# Editing an antibody Fv against a DUF424 family protein

The target was a DUF424 family protein from Nitrososphaerota.

Target sequence: MHVEQNRQSRRLMSEEYAVRKMLYKGSLMVNICDKELLGRTLKEGELEVNISKDYFYEQLMDKEGIIALLKECSIANLVGEKTIENALRLKLASELSIRRIDNVPFLMIFKFTSGY

Starting Fv, numbered sequentially along each chain: VH: DVQLQESGPSLVKPSQTLSLTCSVTGDSISDGSWSWIRKFPGNRLEYMGYVYDEIFKNYNPSLKSRISITRDTSKNQYYLDLNSVTTEDTATYYCANVGQVYWGQGTLVTVSA VL: DIVLTQSPATLSVTPGNSVSLSCRASQSVFSALHWYQQKSHESPRLLIKYAYIRVSGIPSRFRGRGRGTRFRLSINSVETEDFGMYFCQQSFGVNSTFGGGTKLEIK

Predicted starting complex, target first:
């Protein structure tokens, strides 16, 4: 059987996510956004929010990479439709927890650990 | 299918700039991030850095004062410039996509007086 | 930098037998650990990504496991085409790093 290398390459070449990772007392925290949102200023009434490189970018990652991080992290700060869809598919949060600013969705996930 | 091919000099003198080109066929470089990796004598691999565009790029801290990775989407090429080379920069240089599924065949660059 | 230590440096095996290659990280890389094969005069070939995800086209005899600081690549029923160098790579840190490699050779 001929293996579909094109599907595998396409996944690995679709780096659609900006990611910043942080370790706090051994716990993994991730900030992930759709890469096209980086640097944008969102406006809603008097509110201005900048989706800054300092918070969301230390590297670009593909879908498989962010799925691995979402499974491993204790805290996730997520911005954008593509990013958040992954968390919803993993059942890490409800659509009811999504806040929209200038039609851009934001989602923060806190996971409970069984550690004492 | 996606293919990457390195090109450039095989011999560079100390203190000069090493300049390599990666030509990509079978896909557009505008949709991904593209890296340079080198293999020293003795089988040690070093990740040098990547470029997505002029804003989103990252360099190995040990090289960041000497390295530049740039791209030209109209030619579907990306480039490595490594300044002030020494004999310790002698290596086989590979271009590869980030995710390292596609690799060029590698080009040996020797730094020698 | 996150240092990856591979062991053993050389592993001799008779075709048909199974082996396990080790990669240890100096700090947790969670699941961001990848395995490559490199045969003489060839470019590296990605085998396993994110600890256990086999890349399309890689035979099922290659299996990865591990999390955190300890990872293994298993090759069940080694075939003659499997001999060569094996490297681990971590992508958790901003500066990605490689292990020193394990040479798999015929016994």
């Amino acid at each position: 059987m001929h293996v579909e290398q094109n599907r595998q390459s396409r996944r690995l070449m679709s780096e659609e996510y900006a990611v910043r990772k942080m370790l706090y007392k051994g716990s993994l925290m991730v900030n992930i956004c759709d890469k096209e949102l980086l640097g944008r200023t969102l406006k809603e009434g008097e509110l201005e929010v900048n989706i800054s490189k300092d918070y969301f970018y230390e590297q670009l990652m593909d879908k498989e990479g962010i799925i691995a991080l979402l499974k491993e992290c204790s805290i996730a700060n997520l911005v954008g439709e593509k990013t958040i869809e992954n968390a919803l598919r993993l059942k890490l949060a409800s659509e009811l927890s999504i806040r929209r600013i200038d039609n851009v969705p934001f989602l923060m996930i806190f996971k409970f650990t069984s550690g004492y | 299918d996606v293919q990457l091919q390195e090109s450039g000099p095989s011999l560079v003198k100390p203190s000069q700039t090493l300049s390599l080109t990666c030509s990509v066929t079978g896909d557009s470089i505008s949709d991904g991030s593209w890296s340079w990796i080198r293999k020293f004598p003795g089988n040690r691999l070093e990740y040098m850095g990547y470029v997505y565009d002029e804003i989103f790029k990252n360099y190995n801290p040990s090289l960041k004062s000497r390295i530049s990775i740039t791209r030209d989407t109209s030619k579907n090429q990306y480039y490595l410039d490594l300044n002030s080379v020494t004999t310790e920069d002698t290596a086989t240089y590979y271009c590869a996509n980030v995710g390292q599924v596609y690799w060029g065949q590698g080009t040996l660059v020797t730094v020698s007086a | 930098d996150i240092v990856l230590t591979q062991s053993p440096a050389t592993l001799s095996v008779t075709p048909g037998n199974s082996v396990s290659l080790s990669c240890r990280a100096s700090q947790s890389v969670f699941s961001a650990l990848h395995w490559y094969q490199q045969k003489s005069h060839e470019s590296p070939r990605l085998l396993i990504k994110y600890a256990y995800i086999r890349v399309s086209g890689i035979p099922s005899r290659f299996r990865g496991r591990g999390r955190g600081t300890r990872f293994r690549l298993s090759i069940n029923s080694v075939e003659t085409e499997d001999f060569g160098m094996y490297f681990c790579q971590q992508s958790f840190g901003v500066n990605s790093t490689f292990g020193g490699g394990t040479k798999l050779e015929i016994k």

All structures and binding effects described here were predicted by computation, and none was measured in a laboratory.

## 1. VH G32N and VL F92T

Together, VH G32N in CDR-H1 and VL F92T in CDR-L3 gave a far poorer predicted binder. VH G32 had only grazed target M13 and E15, whereas VL F92 lay against target K21, L23 and L28 and hydrogen-bonded to K21 through its backbone. A small, polar threonine may have covered that leucine patch poorly, but the variant could not be placed reliably and the edits could not be separated. The starting design remained the parent.

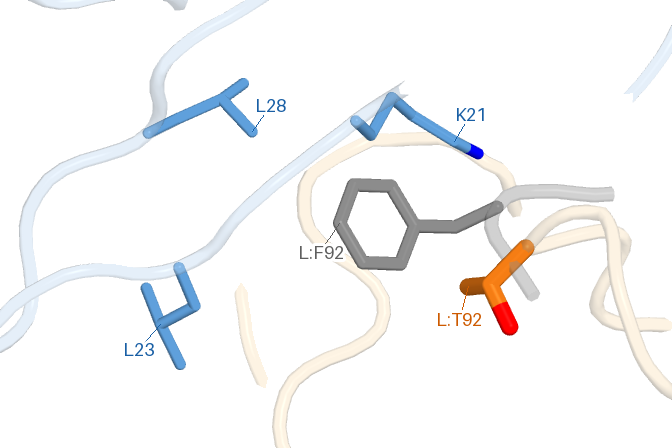
VL F92T beside target K21, L23 and L28, with the old side chain in gray, the new one in orange and target residues in blue. These views use one predicted model apiece and draw its polar contacts as dashes; the text follows the consensus of the predictions, so the two can differ.

## 2. VL F92L

With VL F92L alone, predicted affinity decreased sharply, and the edit was discarded. Again the model settled on no dependable binding arrangement. Because leucine is also hydrophobic, the result suggested that target K21, L23 and L28 called for the reach and flat face of the phenyl ring.

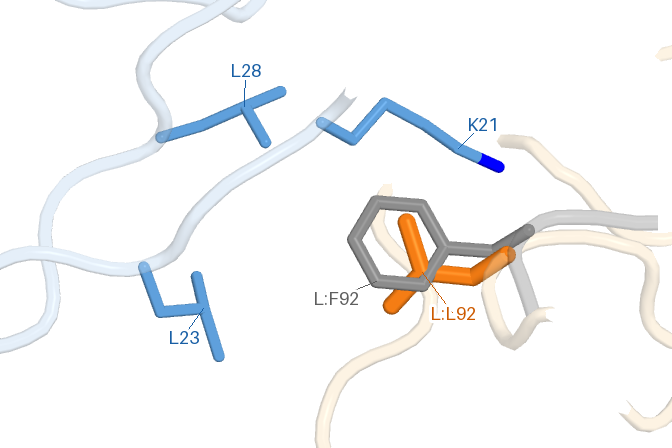
VL F92L with target K21, L23 and L28.

## 3. VH Y52F and VH V101I

The pairing of VH Y52F in CDR-H2 with VH V101I in CDR-H3 was expected to hurt. VH Y52 had touched target K35 and L60 and hydrogen-bonded to K35, while VH V101 rested on target L12. Phenylalanine lacks the hydroxyl for such a bond, and isoleucine adds bulk. Either could have mattered, but the modelled complex was too uncertain to tell. Neither edit was kept.

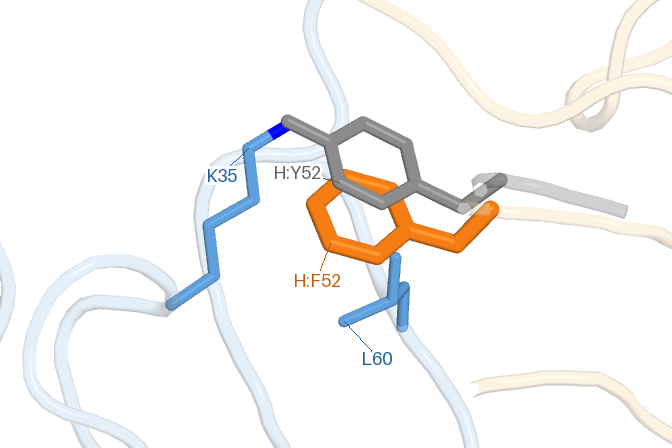
VH Y52F with target K35 and L60.

## 4. VL A32F and VL S91Y

VL A32F in CDR-L1 and VL S91Y in CDR-L3 produced a better predicted binder, which became the parent. VL A32 had made no lasting contact, but the phenylalanine reached target M61 and the helical residues A68 and L69. VL Y91 only brushed target Q59 and M61, losing the serine's backbone hydrogen bond to Q59, while VL Y50 gained a hydrogen bond to target D62. Covering nonpolar surface was a plausible source of the gain, although neither edit was tested alone.

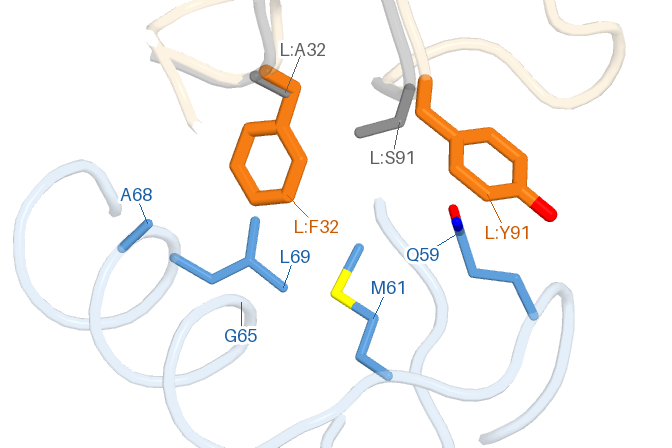
VL A32F and VL S91Y with target Q59, M61, G65, A68 and L69.

## 5. VH G32Y

The modelled interface improved with VH G32Y, and the edit was carried forward. Where glycine had scarcely met target E15, tyrosine lay against M13 and S14 in the target's N-terminal loop. VH W34, N97 and Y102 also gained contact with M13. The ring probably supplied a surface against which this loop could settle.

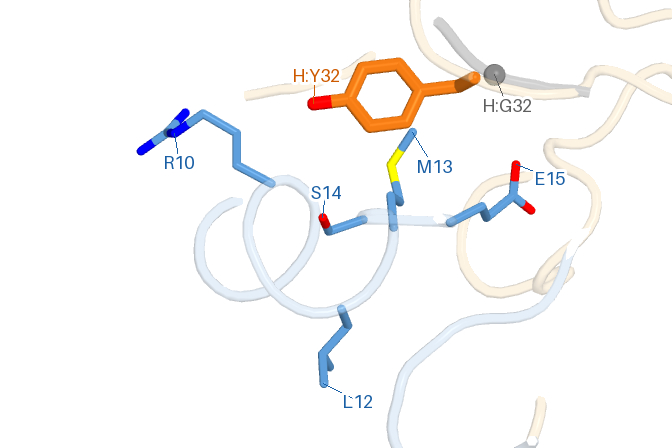
VH G32Y with target R10, L12, M13, S14 and E15.

## 6. VL F32Y

VL F32Y was predicted to destabilize the complex and was not adopted. Tyrosine kept the contacts with target M61, A68 and L69 and added hydrogen bonds to the backbone of G65 and L69. Elsewhere, VH W34 and N97 left target M13, and VH I55 lost its backbone hydrogen bond to target K53. Accommodating the hydroxyl against the helix may have cost more than its new bonds returned.

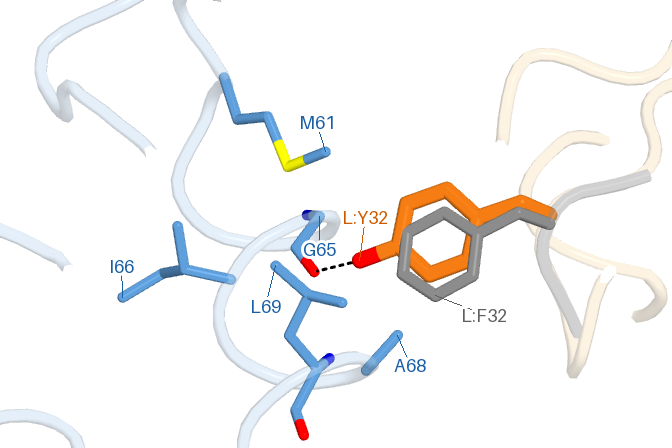
VL F32Y with target M61, G65, I66, A68 and L69.

## 7. VH N97S

Predicted affinity was essentially unchanged by VH N97S in CDR-H3, so the parent stood. The shorter serine gave up the asparagine's contact with target M13, while VH I55 gained one with target K53. The asparagine contact therefore appeared dispensable.

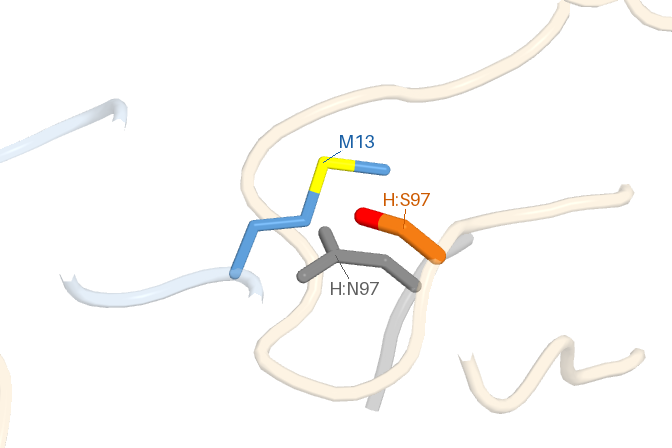
VH N97S with target M13.

## 8. VH Y32E and VL Y50F

When VH Y32E was combined with VL Y50F in CDR-L2, the modelled interface deteriorated severely. Glutamate made only glancing contact with target M13 and E15, whereas tyrosine had covered M13 and S14. VL F50 still lay along target E64, G65 and A68. The Fv shifted, separating VH W34 and N97 from M13 and breaking the hydrogen bond from VH Y50 to target Y57. Exchanging a ring for a negative charge near E15 was a likely cause, but the missing VL hydroxyl could also have contributed. Both edits were dropped.

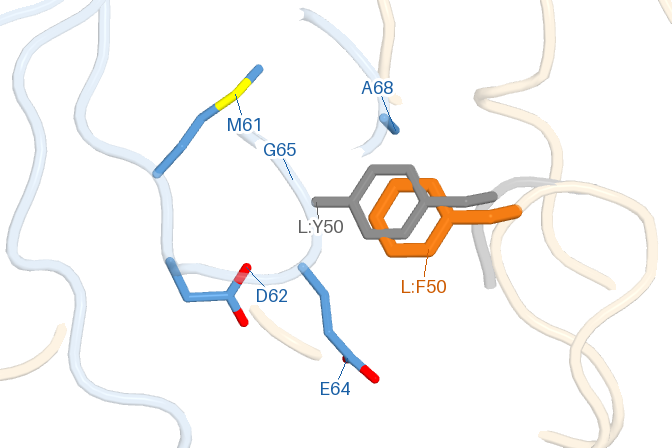
VL Y50F with target M61, D62, E64, G65 and A68.

## 9. VL F32H

VL F32H left predicted binding about level with the parent, which was retained. Histidine held on to target L69 but not M61 or A68, and VH W34 and N97 again lost target M13. Those M13 losses alone were thus unlikely to explain round 6. The site seemed to tolerate a compact ring, even a polar one, more readily than the longer tyrosine.

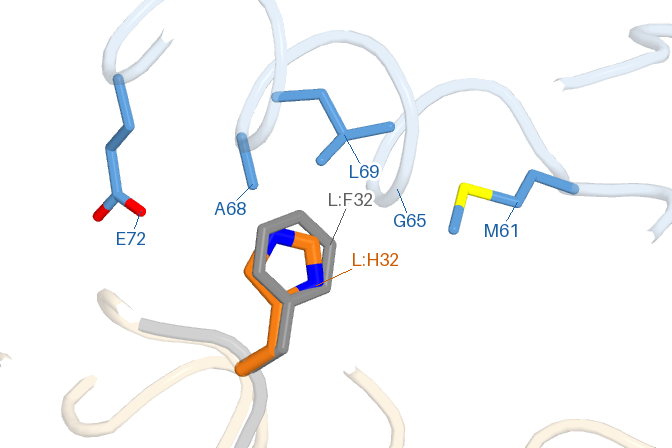
VL F32H with target M61, G65, A68, L69 and E72.

## 10. VL V94L

Predicted affinity increased with VL V94L in CDR-L3, making this variant the new parent. Valine had by now only skimmed target E58, and the longer leucine rested against it, presumably along the glutamate's nonpolar stem. VH F56 also reached E58, VH V2 met target L12, and VH W34 moved from M13 to L12. VH Y50 lost its hydrogen bond to target Y57, and VH Y52 its contact with K35. The benefit may have reflected this wider adjustment as well as the added reach.

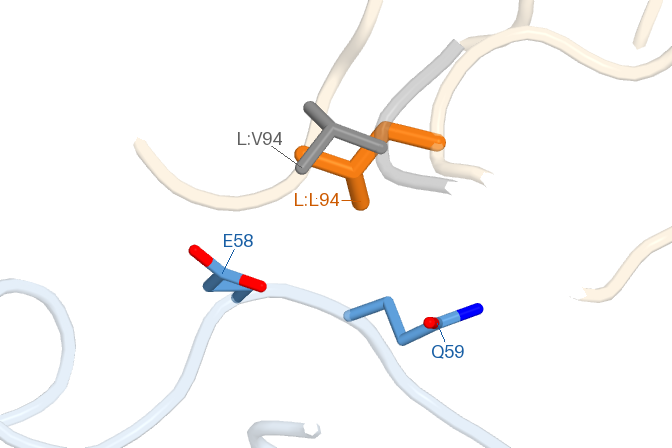
VL V94L with target E58 and Q59.

## 11. VH V101E and VL S56N

VH V101E together with VL S56N in CDR-L2 made a poorer predicted binder, and neither was kept. Both positions were peripheral: VH V101 had grazed target R10 and the glutamate grazed L12, while the faint contact of VL S56 with target Q8 disappeared. VH F56 also lost target E58 and Q59. The local contacts offered no clear explanation.

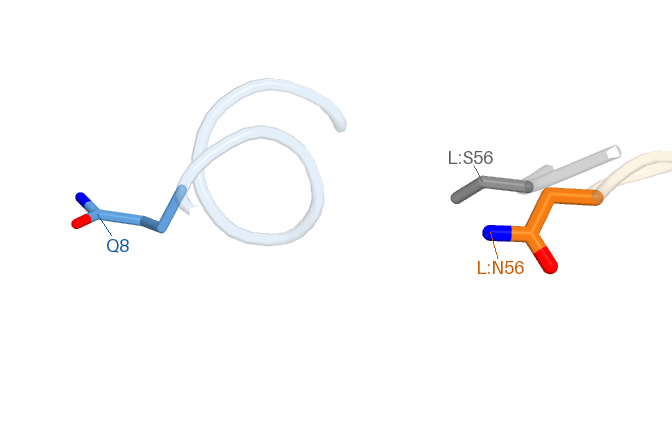
VL S56N with target Q8.

## 12. VH Y52W and VL F92L

Combining VH Y52W with VL F92L was expected to hurt substantially, and the parent was unchanged. Tryptophan kept the tyrosine's contact with target L60 and added K35. VL L92 preserved both the backbone hydrogen bond and the contact with target K21 but no longer reached L23 or L28, and VH F56 lost target E58 and Q59. The uncovered leucines offered a likely explanation for round 2 as well, while the tryptophan's own effect remained unknown.

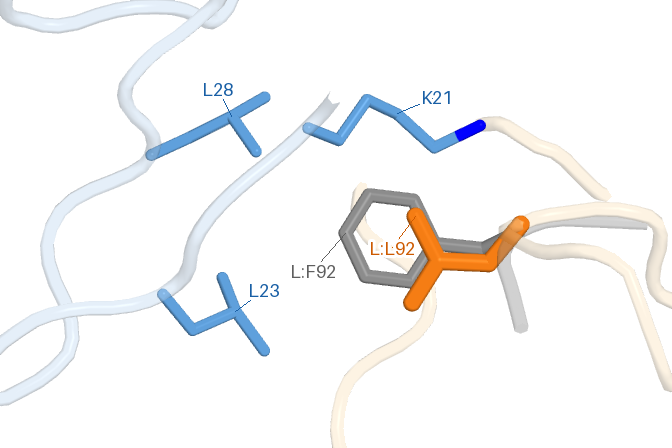
VL F92L with target K21, L23 and L28.

## 13. VH D31R and VH F56Y

Predicted affinity fell with VH D31R in CDR-H1 and VH F56Y in CDR-H2, so both were set aside. VH D31 had lightly touched target E15 and K35; arginine lightly touched S14 and E15, forming no salt bridge despite its complementary charge. VH Y56 retained target L38, K53 and L60 but exchanged E58 and Q59 for Y57. The hydroxyl may have repositioned the ring, though the charge reversal could equally have been responsible.

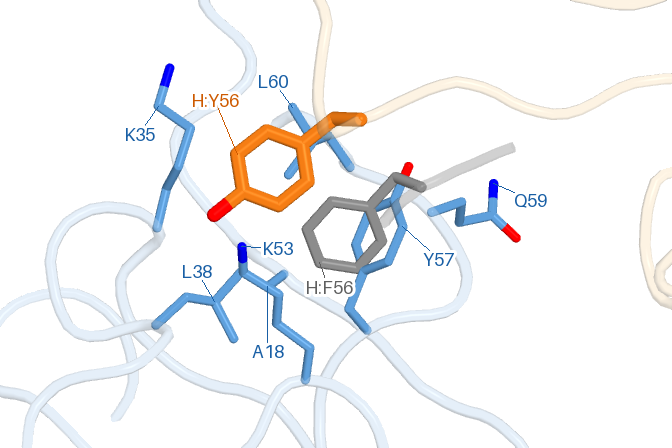
VH F56Y with target A18, K35, L38, K53, Y57, Q59 and L60.

## 14. VH S33Y

VH S33Y in CDR-H1 was predicted to destabilize the complex greatly and was rejected. Serine had hydrogen-bonded to target E15 through both its backbone and its side chain. Tyrosine lay against E15 and L60 without those bonds, and the Fv moved. VH Y52 lost target L60 and VH F56 lost E58 and Q59, although VL Y50 gained a hydrogen bond to target D62. The ring was probably too bulky for a site suited to a small hydrogen-bond donor.

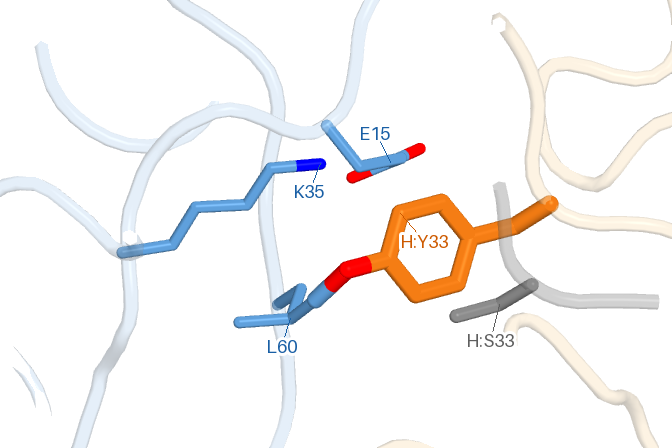
VH S33Y with target E15, K35 and L60.

## 15. VH Y50D

The modelled interface deteriorated with VH Y50D in CDR-H2, and the edit was not retained. Tyrosine had only brushed target E58 and Q59, and aspartate made no persistent contact. VH F56 lost those same residues, and VH Y102 lost contact with target R11. The tyrosine may have supported its neighbours, or the new negative charge may have been unwelcome near E58.

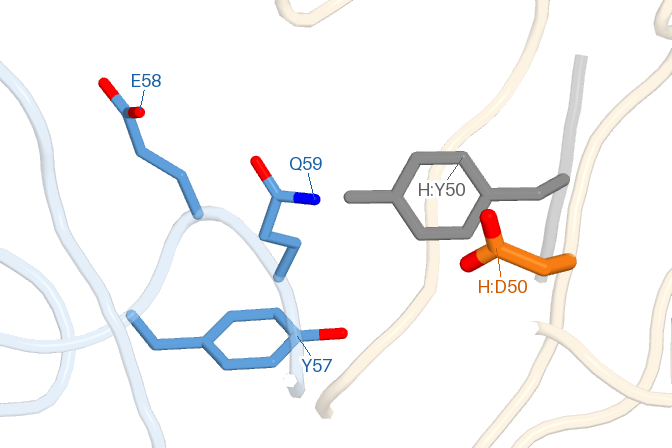
VH Y50D with target Y57, E58 and Q59.

## What the predictions favored

The best design came from round 10 and carried VH G32Y with VL A32F, S91Y and V94L. It was a far better predicted binder than the starting Fv, with a confidently modelled interface.

Final sequence: VH: DVQLQESGPSLVKPSQTLSLTCSVTGDSISDYSWSWIRKFPGNRLEYMGYVYDEIFKNYNPSLKSRISITRDTSKNQYYLDLNSVTTEDTATYYCANVGQVYWGQGTLVTVSA VL: DIVLTQSPATLSVTPGNSVSLSCRASQSVFSFLHWYQQKSHESPRLLIKYAYIRVSGIPSRFRGRGRGTRFRLSINSVETEDFGMYFCQQYFGLNSTFGGGTKLEIK

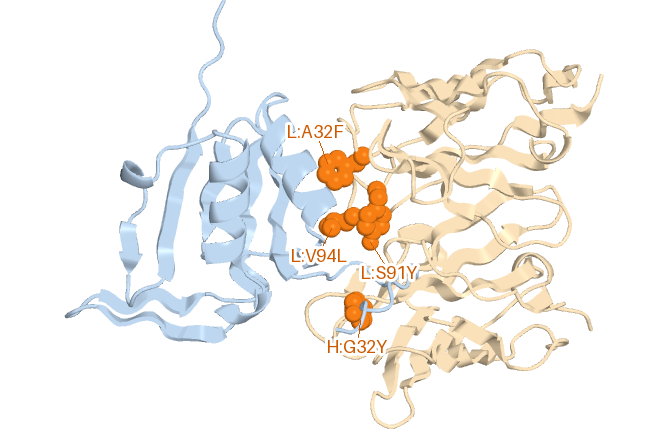
The final complex, with the target in pale blue, the binder in pale orange and side chains that differ from the start as orange spheres.

The predictions favored broad side-chain coverage of the target: phenylalanine at VL 92 over K21, L23 and L28, tyrosine at VH 32 along L12 to S14, and leucine at VL 94 against E58. At VL 32, facing M61, A68 and L69, phenylalanine and histidine served about equally. VH F56 spanned target L38, K53 and E58 to L60, though it was never edited alone.

Polar contacts complemented these surfaces, with the small VH S33 bonding to target E15. VL K49 and R67 formed salt bridges with target E64 and E72, VL S31 bonded to E72, and VH Y102 bonded to the backbone of R10 and R11, but none of these latter positions was varied.

The predictions disfavored a smaller side chain at VL 92, a bulky ring at VH 33, tyrosine at VL 32 and aspartate at VH 50. Every variant introducing an acidic residue was a poorer predicted binder, although the glutamates at VH 32 and 101 were tested only alongside other edits.